The target is an acetyltransferase from Bacteroidota.

Target sequence: MNPKVKWPVHFTSKVLAPENIKKGILCDPGDNFNNYIQANNGIIFGSNIELGPGVSIISSNHKNDNLRKHTKGKSITIGNNVWIGANSTVLPEVSIGNNVIIGANSLVNKDIPSNSVAVGNPCKVIKQKEPYTEDLSAIIFNKKLPKKFYDF

Starting binder: NELEEKMDKFGKSEEDKFILHKLKKVLIRAKLLGKDVEKAEKFVLEIIDIPAKNPDSFDKVMEKIDKYQQ

All structures and effects described here come from a structural model: they are plausible predictions, not measurements.

## Positions 25 and 69

Q: What happens with arginine in place of binder Lys25 (helix 2) and valine in place of Gln69 (helix 4)?

A: A predicted loss against the starting design, the first reference. Lys25 forms salt bridges with target Asp28, Asp31 and Glu50, and Gln69 hydrogen-bonds to Glu50, which valine's side chain cannot do. The mutant has no reliable pose.

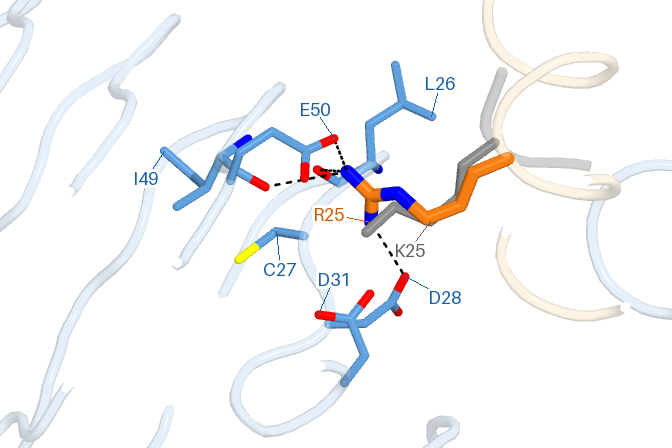
Arginine in place of Lys25 near target Asp28, Asp31 and Glu50, with the old side chain gray, the new orange and the target blue. Throughout, dashed lines are the polar contacts of just the one model drawn; the discussion ignores those that don't recur across predictions.

## Positions 21, 24 and 31

Q: What about asparagine in place of binder His21, methionine in place of Lys24 and tryptophan in place of Lys31?

A: This helix 2 mutant is predicted to bind more weakly. His21 hydrogen-bonds to target Asp31, while the lysines lie against Phe152 and Phe149, respectively. The new placement is too uncertain to show which mutation hurts.

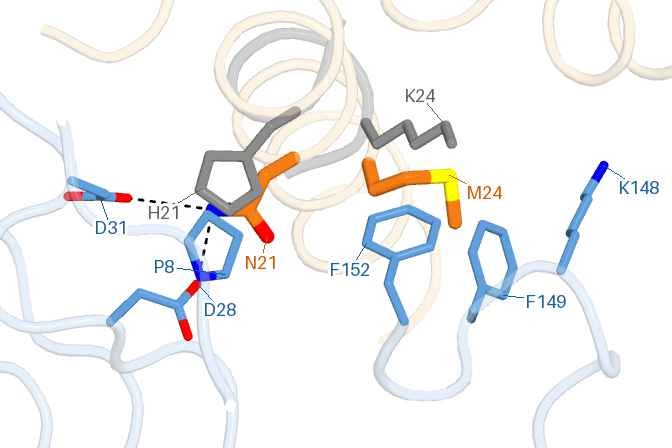
Asn21 and Met24 near target Asp31, Phe149 and Phe152.

## Positions 18, 29, 35 and 69

Q: Can the binder take tyrosine in place of Phe18, asparagine in place of Arg29, arginine in place of Lys35 and methionine in place of Gln69?

A: The combination is predicted to be very damaging, and its pose is unresolved. Arg29 (helix 2) and Gln69 both bond to target Glu50, so losing these polar links may contribute.

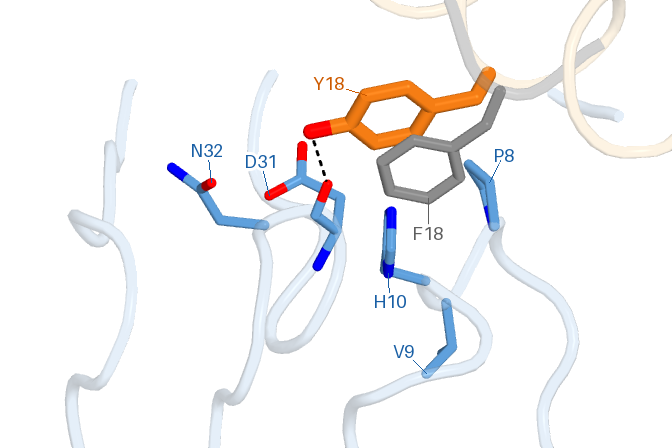
Tyr18 near target Pro8, Val9 and His10.

## Positions 29, 31 and 32

Q: How does the binder fare with threonine in place of Arg29, leucine in place of Lys31 and isoleucine in place of Leu32?

A: A large loss is predicted, with no dependable pose. Threonine cannot reproduce Arg29's salt bridge to target Glu50, and beta-branched threonine and isoleucine may also suit helix 2 poorly.

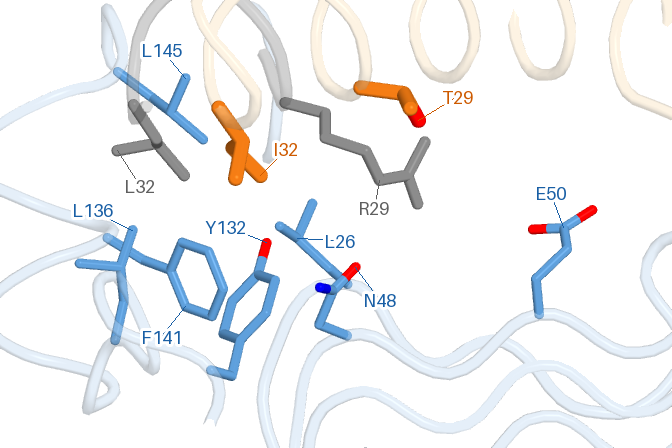
Thr29 and Ile32 near target Asn48, Glu50 and Leu136.

## Position 31

Q: What does glutamate in place of binder Lys31 do?

A: It is predicted to stabilize the complex and becomes the reference. Lysine rested on target Phe149; glutamate forms a salt bridge with Lys148, and binder Leu27 now meets Phe149. Complementing the target's positive charge probably explains the gain.

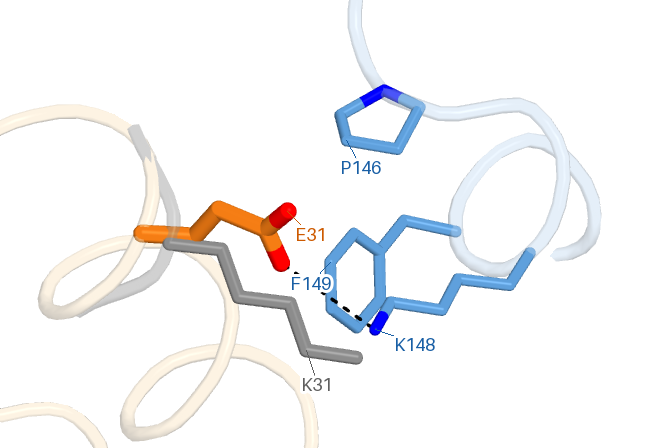
Glu31 near target Lys148 and Phe149.

## Positions 18 and 22

Q: What follows from methionine in place of binder Phe18 and arginine in place of Lys22, both on helix 2?

A: The mutant is predicted to bind far more weakly. Phe18 covers target Pro8, Val9 and His10, and Lys22 pairs with Asp31 and Glu50. Both mutations keep the general chemistry, and without a trustworthy pose the loss is unexplained.

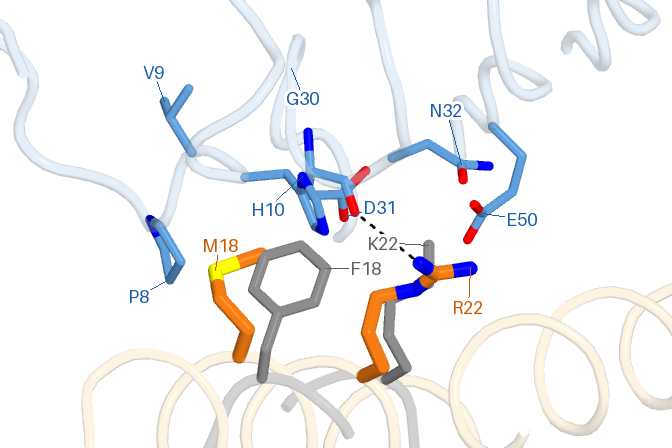
Met18 and Arg22 near target Pro8, Asp31 and Glu50.

## Positions 18, 22, 25 and 28

Q: What if the binder has lysine in place of Phe18, serine in place of Lys22, leucine in place of Lys25 and glutamate in place of Ile28?

A: This is predicted to destabilize the complex severely, and the model cannot settle on a pose. The lysines facing the target's acidic cluster disappear, and Ile28, which contacts target Leu26 and Phe149, becomes charged. Either could be costly.

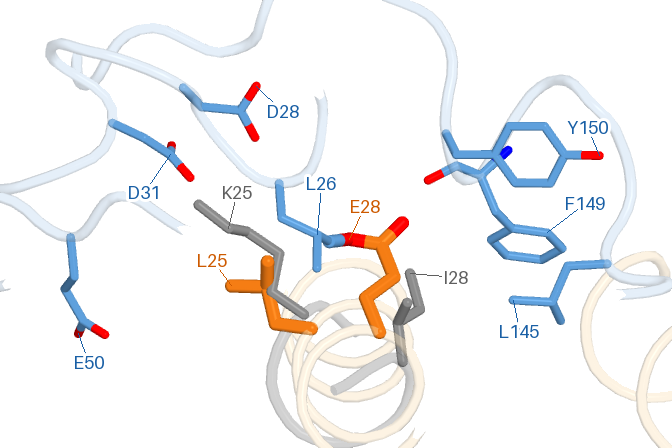
Leu25 and Glu28 near target Leu26, Asp28 and Phe149.

## Positions 44 and 58

Q: What comes of alanine in place of binder Val44 (helix 3) and tyrosine in place of Phe58 (helix 4)?

A: A predicted gain, and both are carried forward. Tyrosine still leans on target Phe33, and a hydrogen bond to His10 replaces simple packing there. Position 44 makes no lasting target contact, so tyrosine is the likelier contributor, though it is not tested alone.

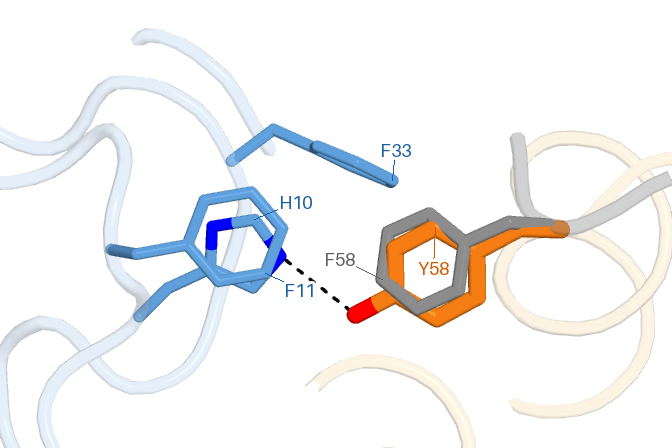
Tyr58 near target His10 and Phe33.

## Position 18

Q: How does arginine in place of binder Phe18 perform?

A: It is predicted to be very damaging. No credible pose emerges, which suggests that the patch around target Pro8 and Val9 prefers nonpolar cover to a charged group.

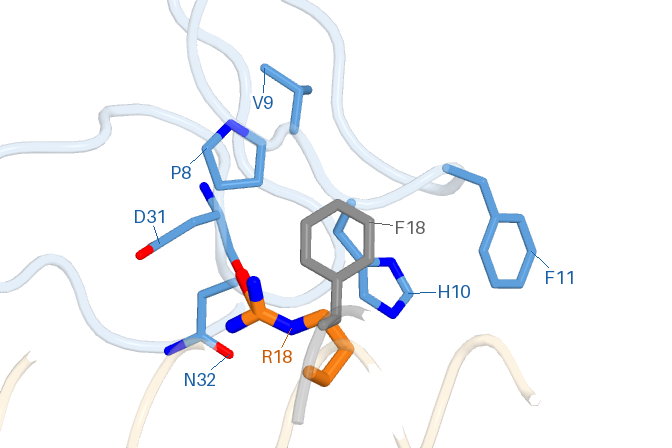
Arg18 near target Pro8, Val9 and His10.

## Positions 4, 18, 28 and 29

Q: What about aspartate in place of binder Glu4 (helix 1), isoleucine in place of Phe18, alanine in place of Ile28 and asparagine in place of Arg29?

A: The predicted loss is large, and the placement uncertain. Every side chain shrinks, possibly sacrificing Glu4's reach to target Lys148, nonpolar packing at 18 and 28, and Arg29's pairing with target Glu50.

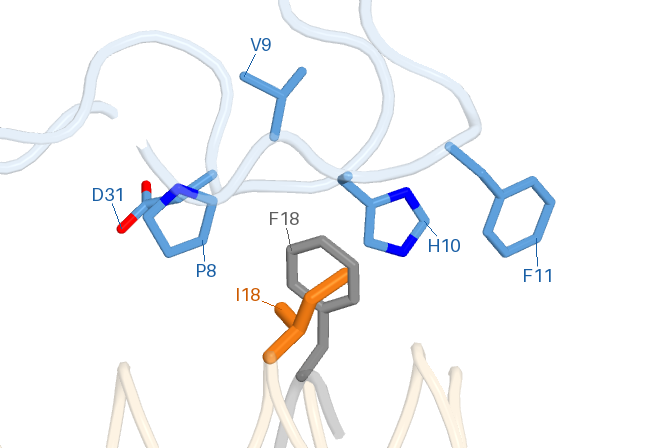
Ile18 near target Pro8, Val9 and His10.

## Positions 24, 33, 58 and 66

Q: What results from leucine in place of binder Lys24, methionine in place of Leu33, phenylalanine in place of Tyr58 and glutamine in place of Asp66?

A: Much weaker binding is predicted. Hydrogen bonds from Tyr58 to target His10 and from Lys24 to the Asp151 backbone vanish, and position 33 shifts from target Leu136 to Tyr132. These changes may outweigh removing Asp66's charge (helix 4) from beside target Glu50.

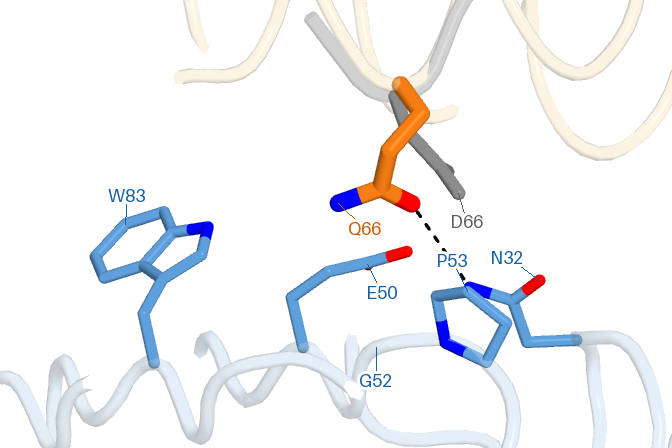
Gln66 near target Asn32, Glu50 and Trp83.

## Positions 18, 22 and 66

Q: What happens with methionine in place of binder Phe18, arginine in place of Lys22 and asparagine in place of Asp66?

A: The mutant is predicted to bind more tightly and becomes the reference. Met18 and Arg22 preserve their predecessors' contacts, while Asn66 keeps the hydrogen bond to target Asn32 without a negative charge near Glu50. Relieved repulsion may explain why the first two mutations fare better than before, but Ala44 and Tyr58 have also arrived since then.

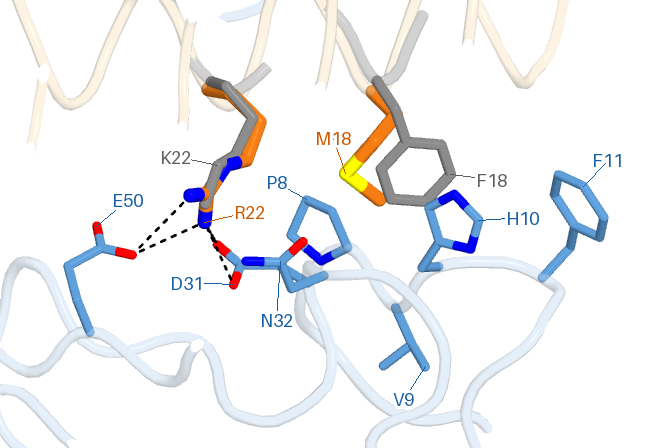
Met18 and Arg22 near target His10, Asp31 and Glu50.

## Positions 25 and 28

Q: What is the effect of threonine in place of binder Lys25 and leucine in place of Ile28?

A: The pair is predicted to destabilize the complex. Leucine maintains packing on target Leu26 and Phe149, but short, neutral threonine only grazes the acidic cluster. The missing salt bridges are the likelier cause.

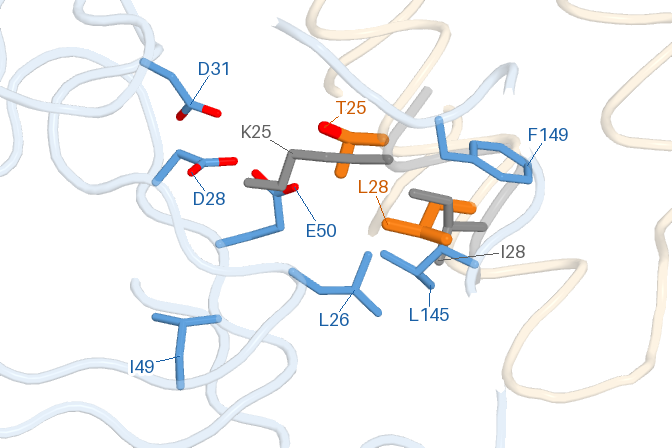
Thr25 and Leu28 near target Leu26, Asp28 and Glu50.

## Positions 27, 31, 32 and 69

Q: How about alanine in place of binder Leu27, aspartate in place of Glu31, glycine in place of Leu32 and asparagine in place of Gln69?

A: A predicted loss. Positions 27 and 31 leave target Phe149, and glycine gives up Leu32's packing on Leu136 and Ile140. Asn69 still bonds to target Glu50, so thinner nonpolar contact may be responsible.

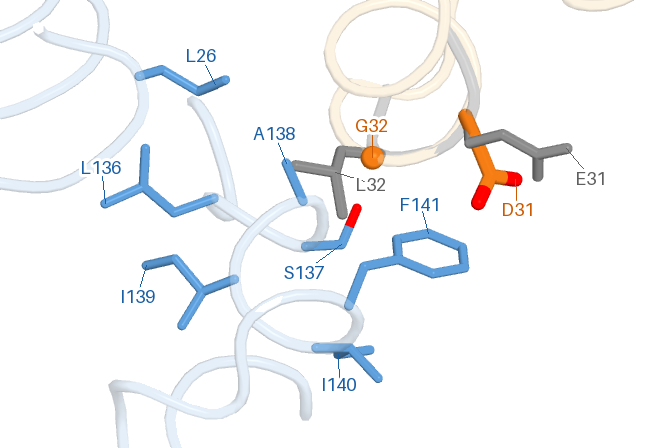
Binder Asp31 and Gly32 near target Leu136, Ile140 and Phe141.

## Positions 25 and 31

Q: What do asparagine in place of binder Lys25 and glutamine in place of Glu31 do?

A: They are predicted to be very damaging. Asn25 trades its salt bridges for a hydrogen bond to target Asp28, Gln31 loses steady target contact, and binder Arg22 loses its salt bridge to target Asp31. Neutral amides appear to be poor stand-ins here.

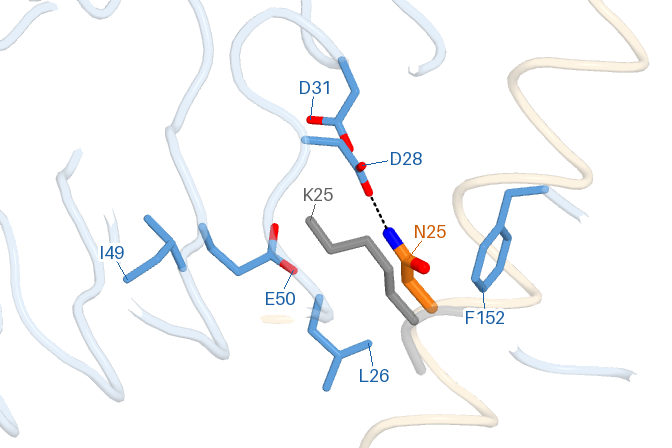
Asn25 near target Asp28, Asp31 and Glu50.

## Positions 33, 37, 54 and 59

Q: What if the binder has phenylalanine in place of Leu33, glutamate in place of Val37, aspartate in place of Asn54 and tyrosine in place of Asp59?

A: The set is predicted to be advantageous and is carried forward. On helix 2, Leu33 only brushed the target, whereas phenylalanine rests against Asn48, Glu134 and Leu136. Tyr59 (helix 4) offers target Phe33 a ring instead of an acid, and positions 37 and 54 make no lasting target contact. Fuller packing is a plausible, though unisolated, cause.

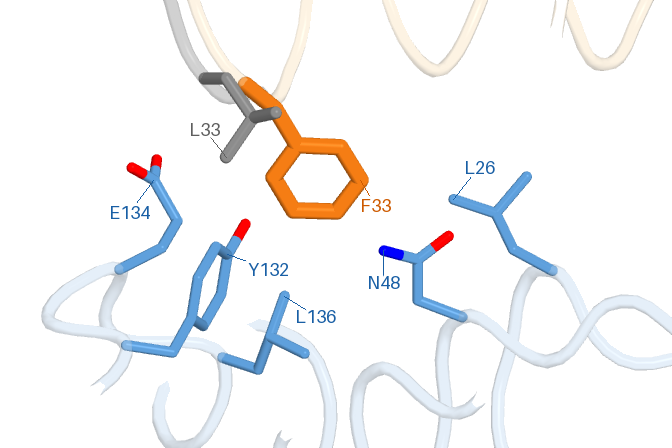
Binder Phe33 near target Asn48, Glu134 and Leu136.

## Position 68

Q: Does phenylalanine in place of binder Tyr68 (helix 4) matter?

A: It is predicted to be tolerated, with essentially no change, and the reference stays. Neither ring steadily touches the target, although binder Glu31's salt bridge to target Lys148 drops out.

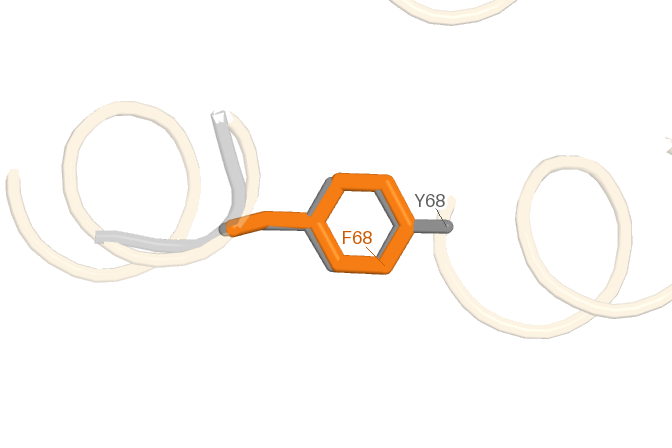
Phe68, with no target residue close enough to draw.

## What the target wants

The best design is the mutant that introduces binder Phe33 and Tyr59, and it is predicted to bind far more tightly than the starting design.

Final binder: NELEEKMDKFGKSEEDKMILHRLKKVLIRAELFGKDEEKAEKFALEIIDIPAKDPDSYYKVMEKINKYQQ

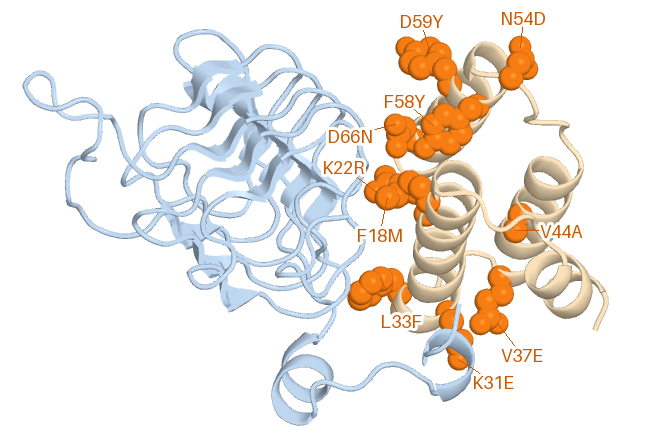
The final complex, with the target pale blue, the binder pale orange and side chains that differ from the start as orange spheres.

On helix 2, the predictions favor long, positive side chains at 22, 25 and 29 facing the target's Asp28, Asp31 and Glu50 cluster, with His21 alongside, and glutamate at 31 near target Lys148. They also favor nonpolar cover: methionine or phenylalanine at 18 over target Pro8 and Val9, Leu27 and Ile28 against target Phe149, and a ring at 33 near target Leu136.

On helix 4, they favor Tyr58 bonding to target His10, Tyr59 and Met62 against target Phe33, and neutral asparagine at 66 beside target Asn32.

They argue against a charge at 18, short neutral residues at 25 or 29, and trimming the nonpolar side chains at 27, 28 or 32. Most of these preferences come from combined mutations, so they are less certain for any single position.